Mutating a minibinder against a Pseudomonadota carrier domain-containing protein

The binder covered one helix of the target, a carrier domain-containing protein from Pseudomonadota, along with the flanking loops and short helical turns. This surface mixed exposed hydrophobic side chains with aspartates, glutamates and serines.

Target sequence: MTTLDHVKSLLGEVLQLGPRAETLTADTPLLGSLPEFDSMAVATVIAGLEDRFDIVIEDDDLSVEVFETVGSLCALVDDKLHEAA

Starting binder, 89 residues: NRFIERFAEEQLAEAERGYEIVAAMPPPPSELQRKARFVRRIFLAAYLSVVLAIEKDPELTPEEKERLIKEYKKIFGEAAERLVRELLQ

Co-folded model of the target and the binder:
């Protein structure tokens, strides 16, 4: 599975999207656009990304830009995977 | 700006509800620091929502945006650390 496939799966789980999870794309906006993507959900998604990808995400890694879209979130994950390698 | 003020208050309240959920969970014996980290992230996420709203406000000057972003960073940061101290005792 790609980074995108894993991130979509996690978002579907945390946000309880059901079939809507399949409609997510790299361009799907997140912060400020999905009402389900609230402060608790964001924290849960970040913890889930750390667990699923076996990476560490620091608070300094997080910004409005990182949470702009599903794709920008995938880019963060890919960056952290390169650091861990 | 009354919209930004109201929205920031709503985000702060949302983050505080998240804290209550985490604090009510029975902690695993060794994981109190993980709860603290999670709480800090809840407040960071709420703060970032406010930053987005400030950045998108067409009636704010760049100088006003910078001032408000710094102000709310302090407000959310201090709220997070106060509650983390309570969590950690």
């Amino acid at each position: 599975m790609t980074t995108l496939d894993h991130v979509k799966s996690l978002l579907g789980e945390v946000l309880q999207l059901g079939p809507r999870a399949e409609t997510l794309t790299a361009d799907t906006p997140l912060l400020g656009s999905l009402p389900e993507f609230d402060s608790m959900a964001v924290a849960t998604v970040i913890a889930g990304l750390e667990d699923r990808f076996d990476i560490v995400i620091e608070d300094d890694d997080l910004s409005v830009e990182v949470f702009e879209t599903v794709g920008s979130l995938c880019a963060l994950v890919d960056d952290k995977l390169h650091e861990a390698a | 700006n009354r919209f930004i003020e109201r929205f920031a208050e709503e985000q702060l309240a949302e983050a505080e509800r998240g804290y209550e959920i985490v604090a009510a969970m029975p902690p695993p014996p060794s994981e109190l620091q993980r709860k603290a980290r999670f709480v800090r992230r809840i407040f960071l996420a709420a703060y970032l929502s406010v930053v987005l709203a400030i950045e998108k406000d067409p009636e704010l000057t760049p100088e006003e945006k910078e001032r408000l972003i710094k102000e709310y960073k302090k407000i959310f940061g201090e709220a997070a650390e106060r509650l983390v101290r309570e969590l950690l005792q």

Nothing was tested at the bench, so all structures and effects on binding are a model's predictions. The binder made most of its contacts through helix 2, with helix 1 alongside. Each mutant was built on the template, the best design up to that point, and all mutations were in the binder.

F38V+L48M, both in helix 2, was far less likely to bind than the starting design, by the model. The binder's F38 had lain across target M40, A43, T44 and A47, whereas valine only grazed A43. Methionine kept leucine's contacts with target S63, V64 and F67, and binder V22 gained one with target M40. The lost aromatic surface was the obvious suspect, though the mutations were not separated.

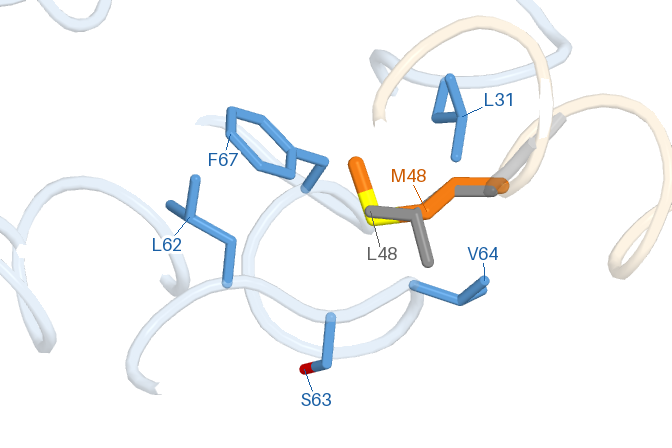
L48M, with the old side chain in gray, the new one in orange, and target L31, L62, S63, V64 and F67 in blue. Only one of the repeated predictions is pictured each time, with dashes for its possible hydrogen bonds; only those that persist from model to model count as bonds in the text.

G18I+R41I lowered the predicted likelihood of binding. In helix 2, isoleucine preserved R41's contacts with target A43 and I46, but lost its salt bridges to E50 and D59 and its hydrogen bond to the I57 backbone. In helix 1, I18 reached target M40, while binder E14 let go of target D38 and S39. The polar losses probably outweighed the added packing.

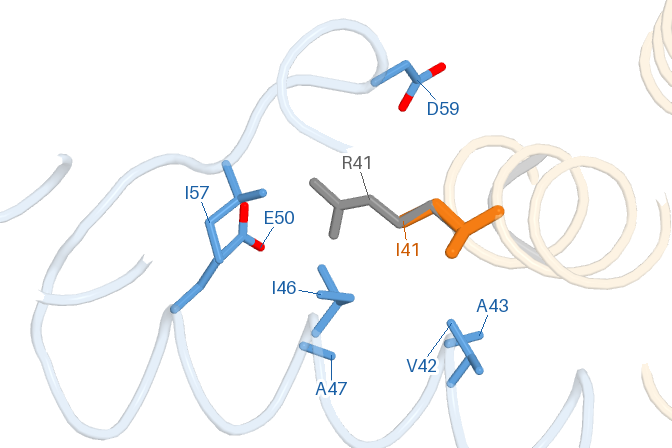
R41I beside target A43, I46, E50, I57 and D59.

E14K+L44K was more likely to bind, according to the model, and became the template. In helix 1, E14 had hydrogen-bonded to target S39 but sat near the like charge of D38; lysine merely brushed S39. In helix 2, K44 kept leucine's contact with target L62 and added a hydrogen bond to the D59 backbone. Both mutations made the binder more positive, which plausibly suited this acidic surface.

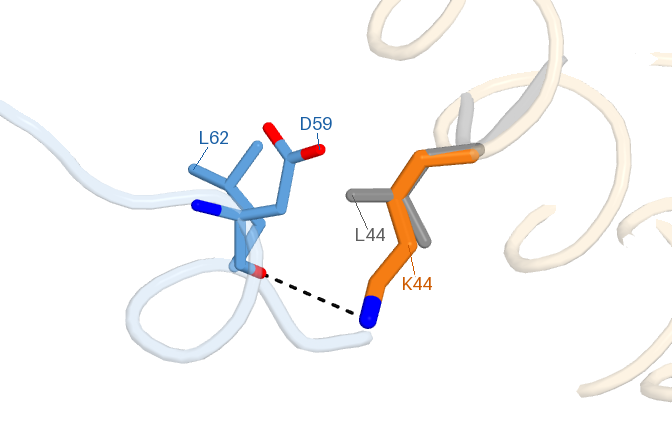
L44K with target D59 and L62.

With V22L+R40H, the model judged binding less likely. Binder position 22 lost its faint contact with target M40, and position 40 remained at the fringe of target D59. Elsewhere, binder R41 lost its salt bridge to target D59 and binder I42 left target S39, so the harm may have been indirect.

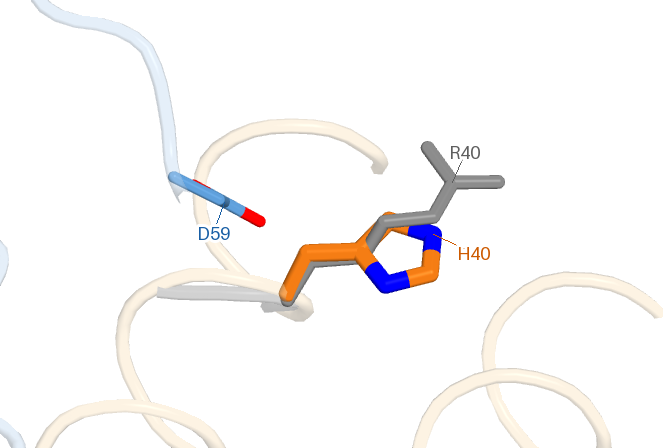
R40H near target D59.

R41V+I42A came out less likely to bind in the prediction. Valine still met target A43 and I46 but had no way to pair with E50, D59 or the I57 backbone. Alanine scarcely reached target S39 and M40, where binder I42 had rested. A new salt bridge from binder K44 to target D59 apparently did not compensate.

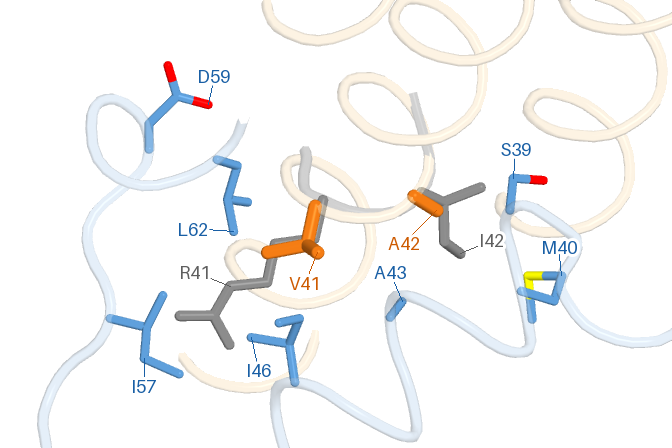
R41V+I42A among target S39, M40, A43, I46, I57 and D59.

G18I+L48F made predicted binding far less likely. The model could not place the binder with confidence, leaving no new contacts to interpret. Binder L48 had nestled among target L62, S63, V64 and F67, and a rigid, larger ring may not have fitted there.

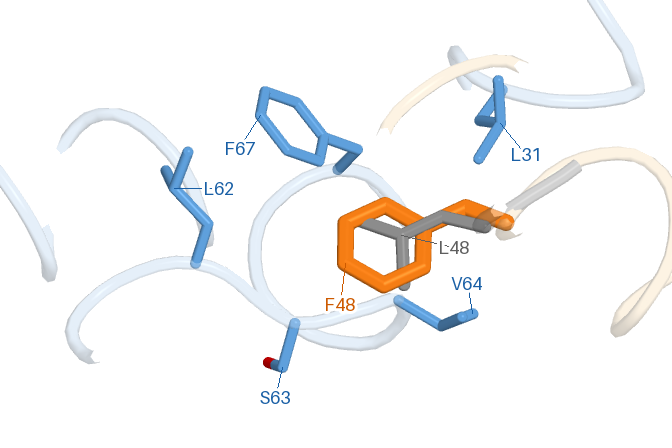
L48F with target L31, L62, S63, V64 and F67.

R37K+E55L left the modelled likelihood of binding about the same, and the template was kept. Lysine retained arginine's salt bridge to target E50 without the hydrogen bond to the I57 backbone, suggesting that charge was the more useful feature at binder position 37. Further along helix 2, position 55 only skimmed target V64 with either side chain.

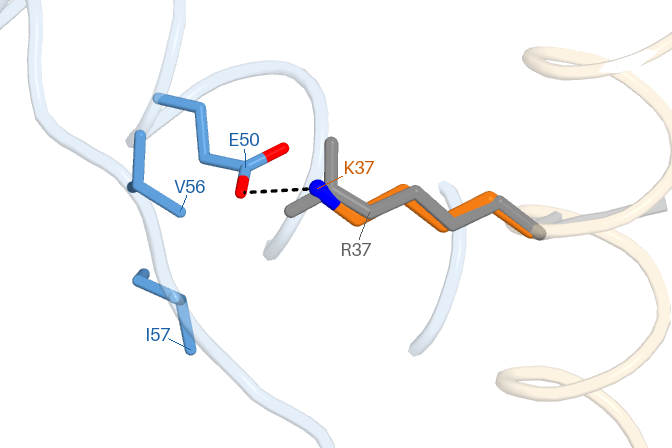
R37K next to target E50, V56 and I57.

R40K+L52A was about as likely to bind as the template, by the model, and was set aside. Binder position 40 had little contact to lose, and alanine at 52 kept target V64 while giving up L31. The salt bridge to target D59 passed from binder R41 to K44. Leucine at 52 thus seemed dispensable.

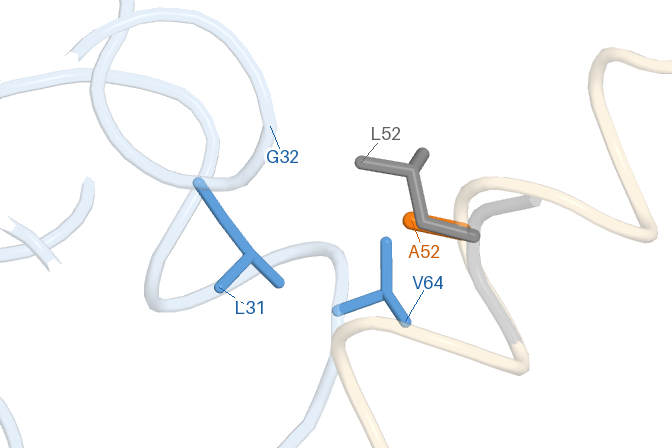
L52A by target L31, G32 and V64.

S49L+L52R raised the predicted likelihood of binding, and both mutations were carried forward. In helix 2, S49 had hardly reached target L31, whereas leucine lay against L31 and D38. Arginine at 52 kept the contacts with target L31 and V64, added G32, and hydrogen-bonded to S33 and the L31 backbone. Its long aliphatic stem and polar tip seemed suited to this loop, although either mutation could have supplied the gain.

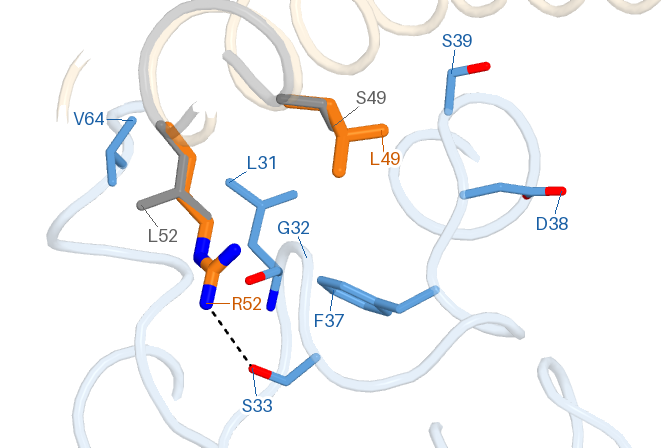
S49L+L52R with target L31, G32, S33, D38 and V64.

For A46Q+L48M, binding was computed to be far less likely. Glutamine pressed against target S39, which alanine had only brushed, and methionine lost leucine's contact with target L62. Binder K44 also lost its hydrogen bond to target D59, and binder L49 parted from target D38. The longer side chains may have disturbed the seating of helix 2.

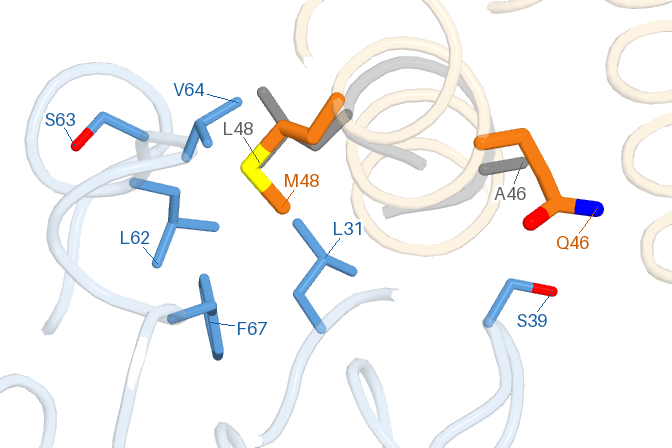
A46Q+L48M beside target S39, L62, S63, V64 and F67.

I42W+L48V was predicted to be less likely to bind. Tryptophan kept isoleucine's contacts and added a hydrogen bond to target S39, but the shorter valine fell short of target F67. Binder F38 lost target M40, and binder R41 lost its salt bridge to target D59. Too much bulk at 42, too little at 48, or both could have been responsible.

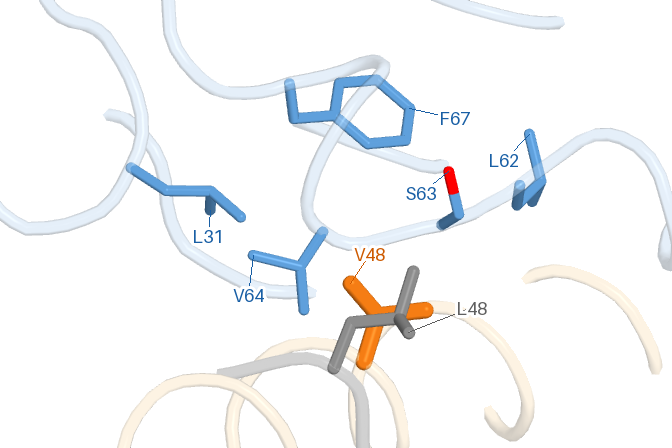
L48V among target L31, L62, S63, V64 and F67.

G18H+M25I made binding more likely in the model and became the template. Glycine in helix 1 had offered target M40 almost nothing, while histidine laid a side chain against it. Binder position 25, in a loop, had no stable target contact before or after. A salt bridge also appeared between binder R34 and target D51. Covering M40 may have helped, but isoleucine at 18 had done so too in a mutant that fared worse, where R41 was also replaced.

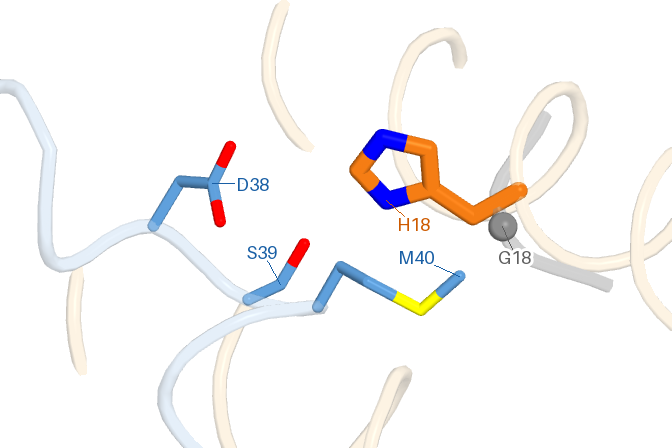
G18H near target D38, S39 and M40.

K14G+E20G, both in helix 1, made no appreciable difference to how likely the model found binding, and was not kept. In this template binder K14 formed a salt bridge with target D38, which glycine removed; position 20 had no lasting target contact. The bridge therefore looked expendable. The earlier gain from E14K+L44K may have owed more to removing the glutamate, or to K44.

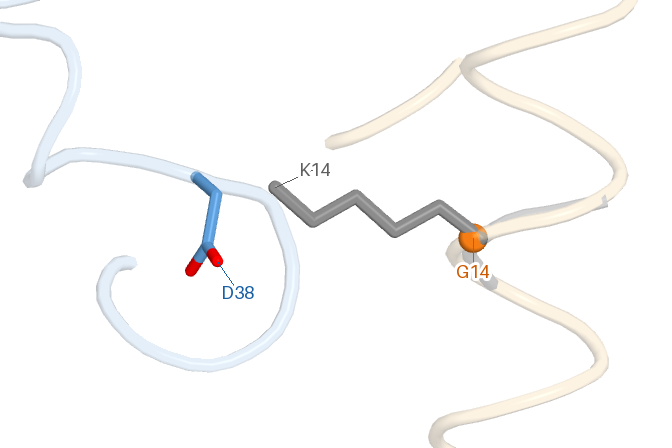
K14G with target D38.

A45T+L48F was far less likely to bind, by the model. No reliable binding geometry emerged, so contacts could not explain the result. Binder A45 had fitted against target S39 and V42, where a branched threonine might be crowded. However, both mutants carrying L48F had failed in the same way, which cast suspicion on the phenylalanine.

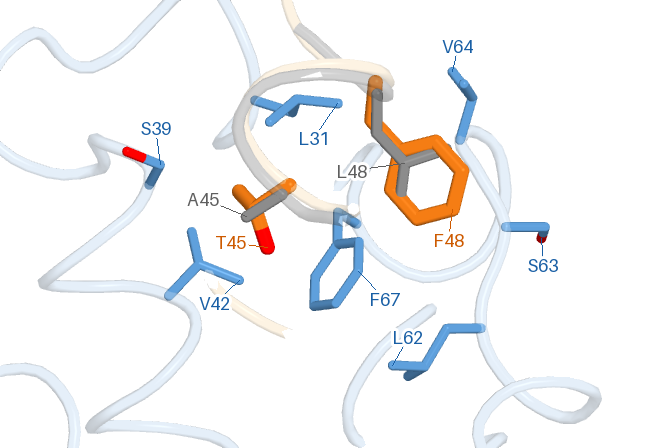
A45T+L48F with target S39, V42, L62, V64 and F67.

After P27A+Q89N, the predicted chance of binding was essentially unchanged, and the template stood. Both positions lay in binder loops and made no persistent contact with the target in either form.

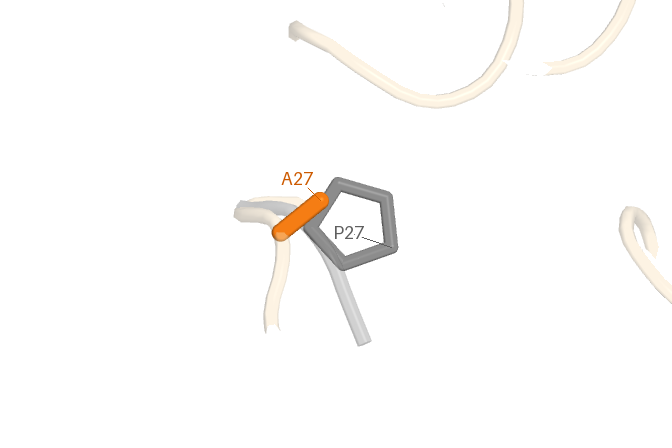
P27A, with no target residue close enough to be drawn.

N1S+E55Q was about as likely to bind as the template in the prediction, and was not adopted. The binder's first residue did not engage the target. Glutamine at 55 removed a negative charge near target E65, while binder R34 lost its salt bridge to target D51. These effects may have cancelled, or both may have been minor.

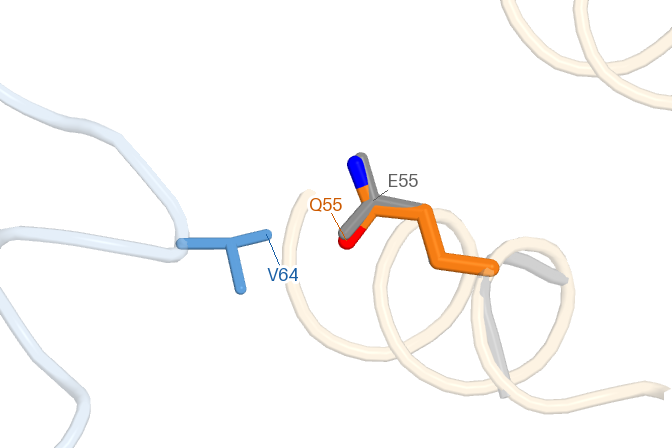
E55Q near target V64.

The best design was E14K+G18H+M25I+L44K+S49L+L52R. By the model, it was far more likely to bind than the starting design, and its interface was predicted with confidence.

Final sequence: NRFIERFAEEQLAKAERHYEIVAAIPPPPSELQRKARFVRRIFKAAYLLVVRAIEKDPELTPEEKERLIKEYKKIFGEAAERLVRELLQ

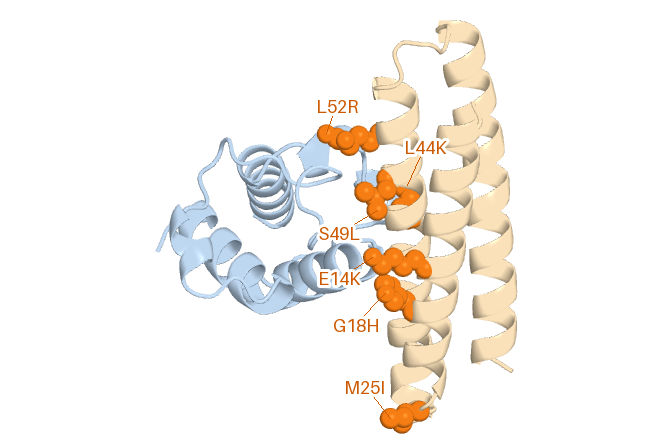
The whole final complex, with the target in pale blue, the binder in pale orange and the side chains that differ from the start as orange spheres.

The predictions favored a helix with a hydrophobic middle bordered by positive side chains. In the best design, binder F38 and I42 covered the target helix around M40, the small binder A45 sat against target S39 and V42, and binder L48 filled the site between target L62 and F67. Leucine seemed the best fit at 48, since every mutant with methionine, phenylalanine or valine there fared worse, although each carried a second mutation.

Around that core, the model favored arginine at binder position 41 to pair with target E50 and D59, and accepted arginine or lysine at 37. Gains came in pairs of mutations that included binder K44 at the target D59 backbone, binder L49 and R52 around target L31, and binder H18 against target M40. Binder positions 1, 20, 27, 55 and 89 tolerated the changes tried, and 14 did not need its lysine. The predictions argued against shrinking binder F38 or I42, making R41 hydrophobic or replacing L48, and more tentatively against enlarging A45 or A46 or placing an acidic side chain beside target D38.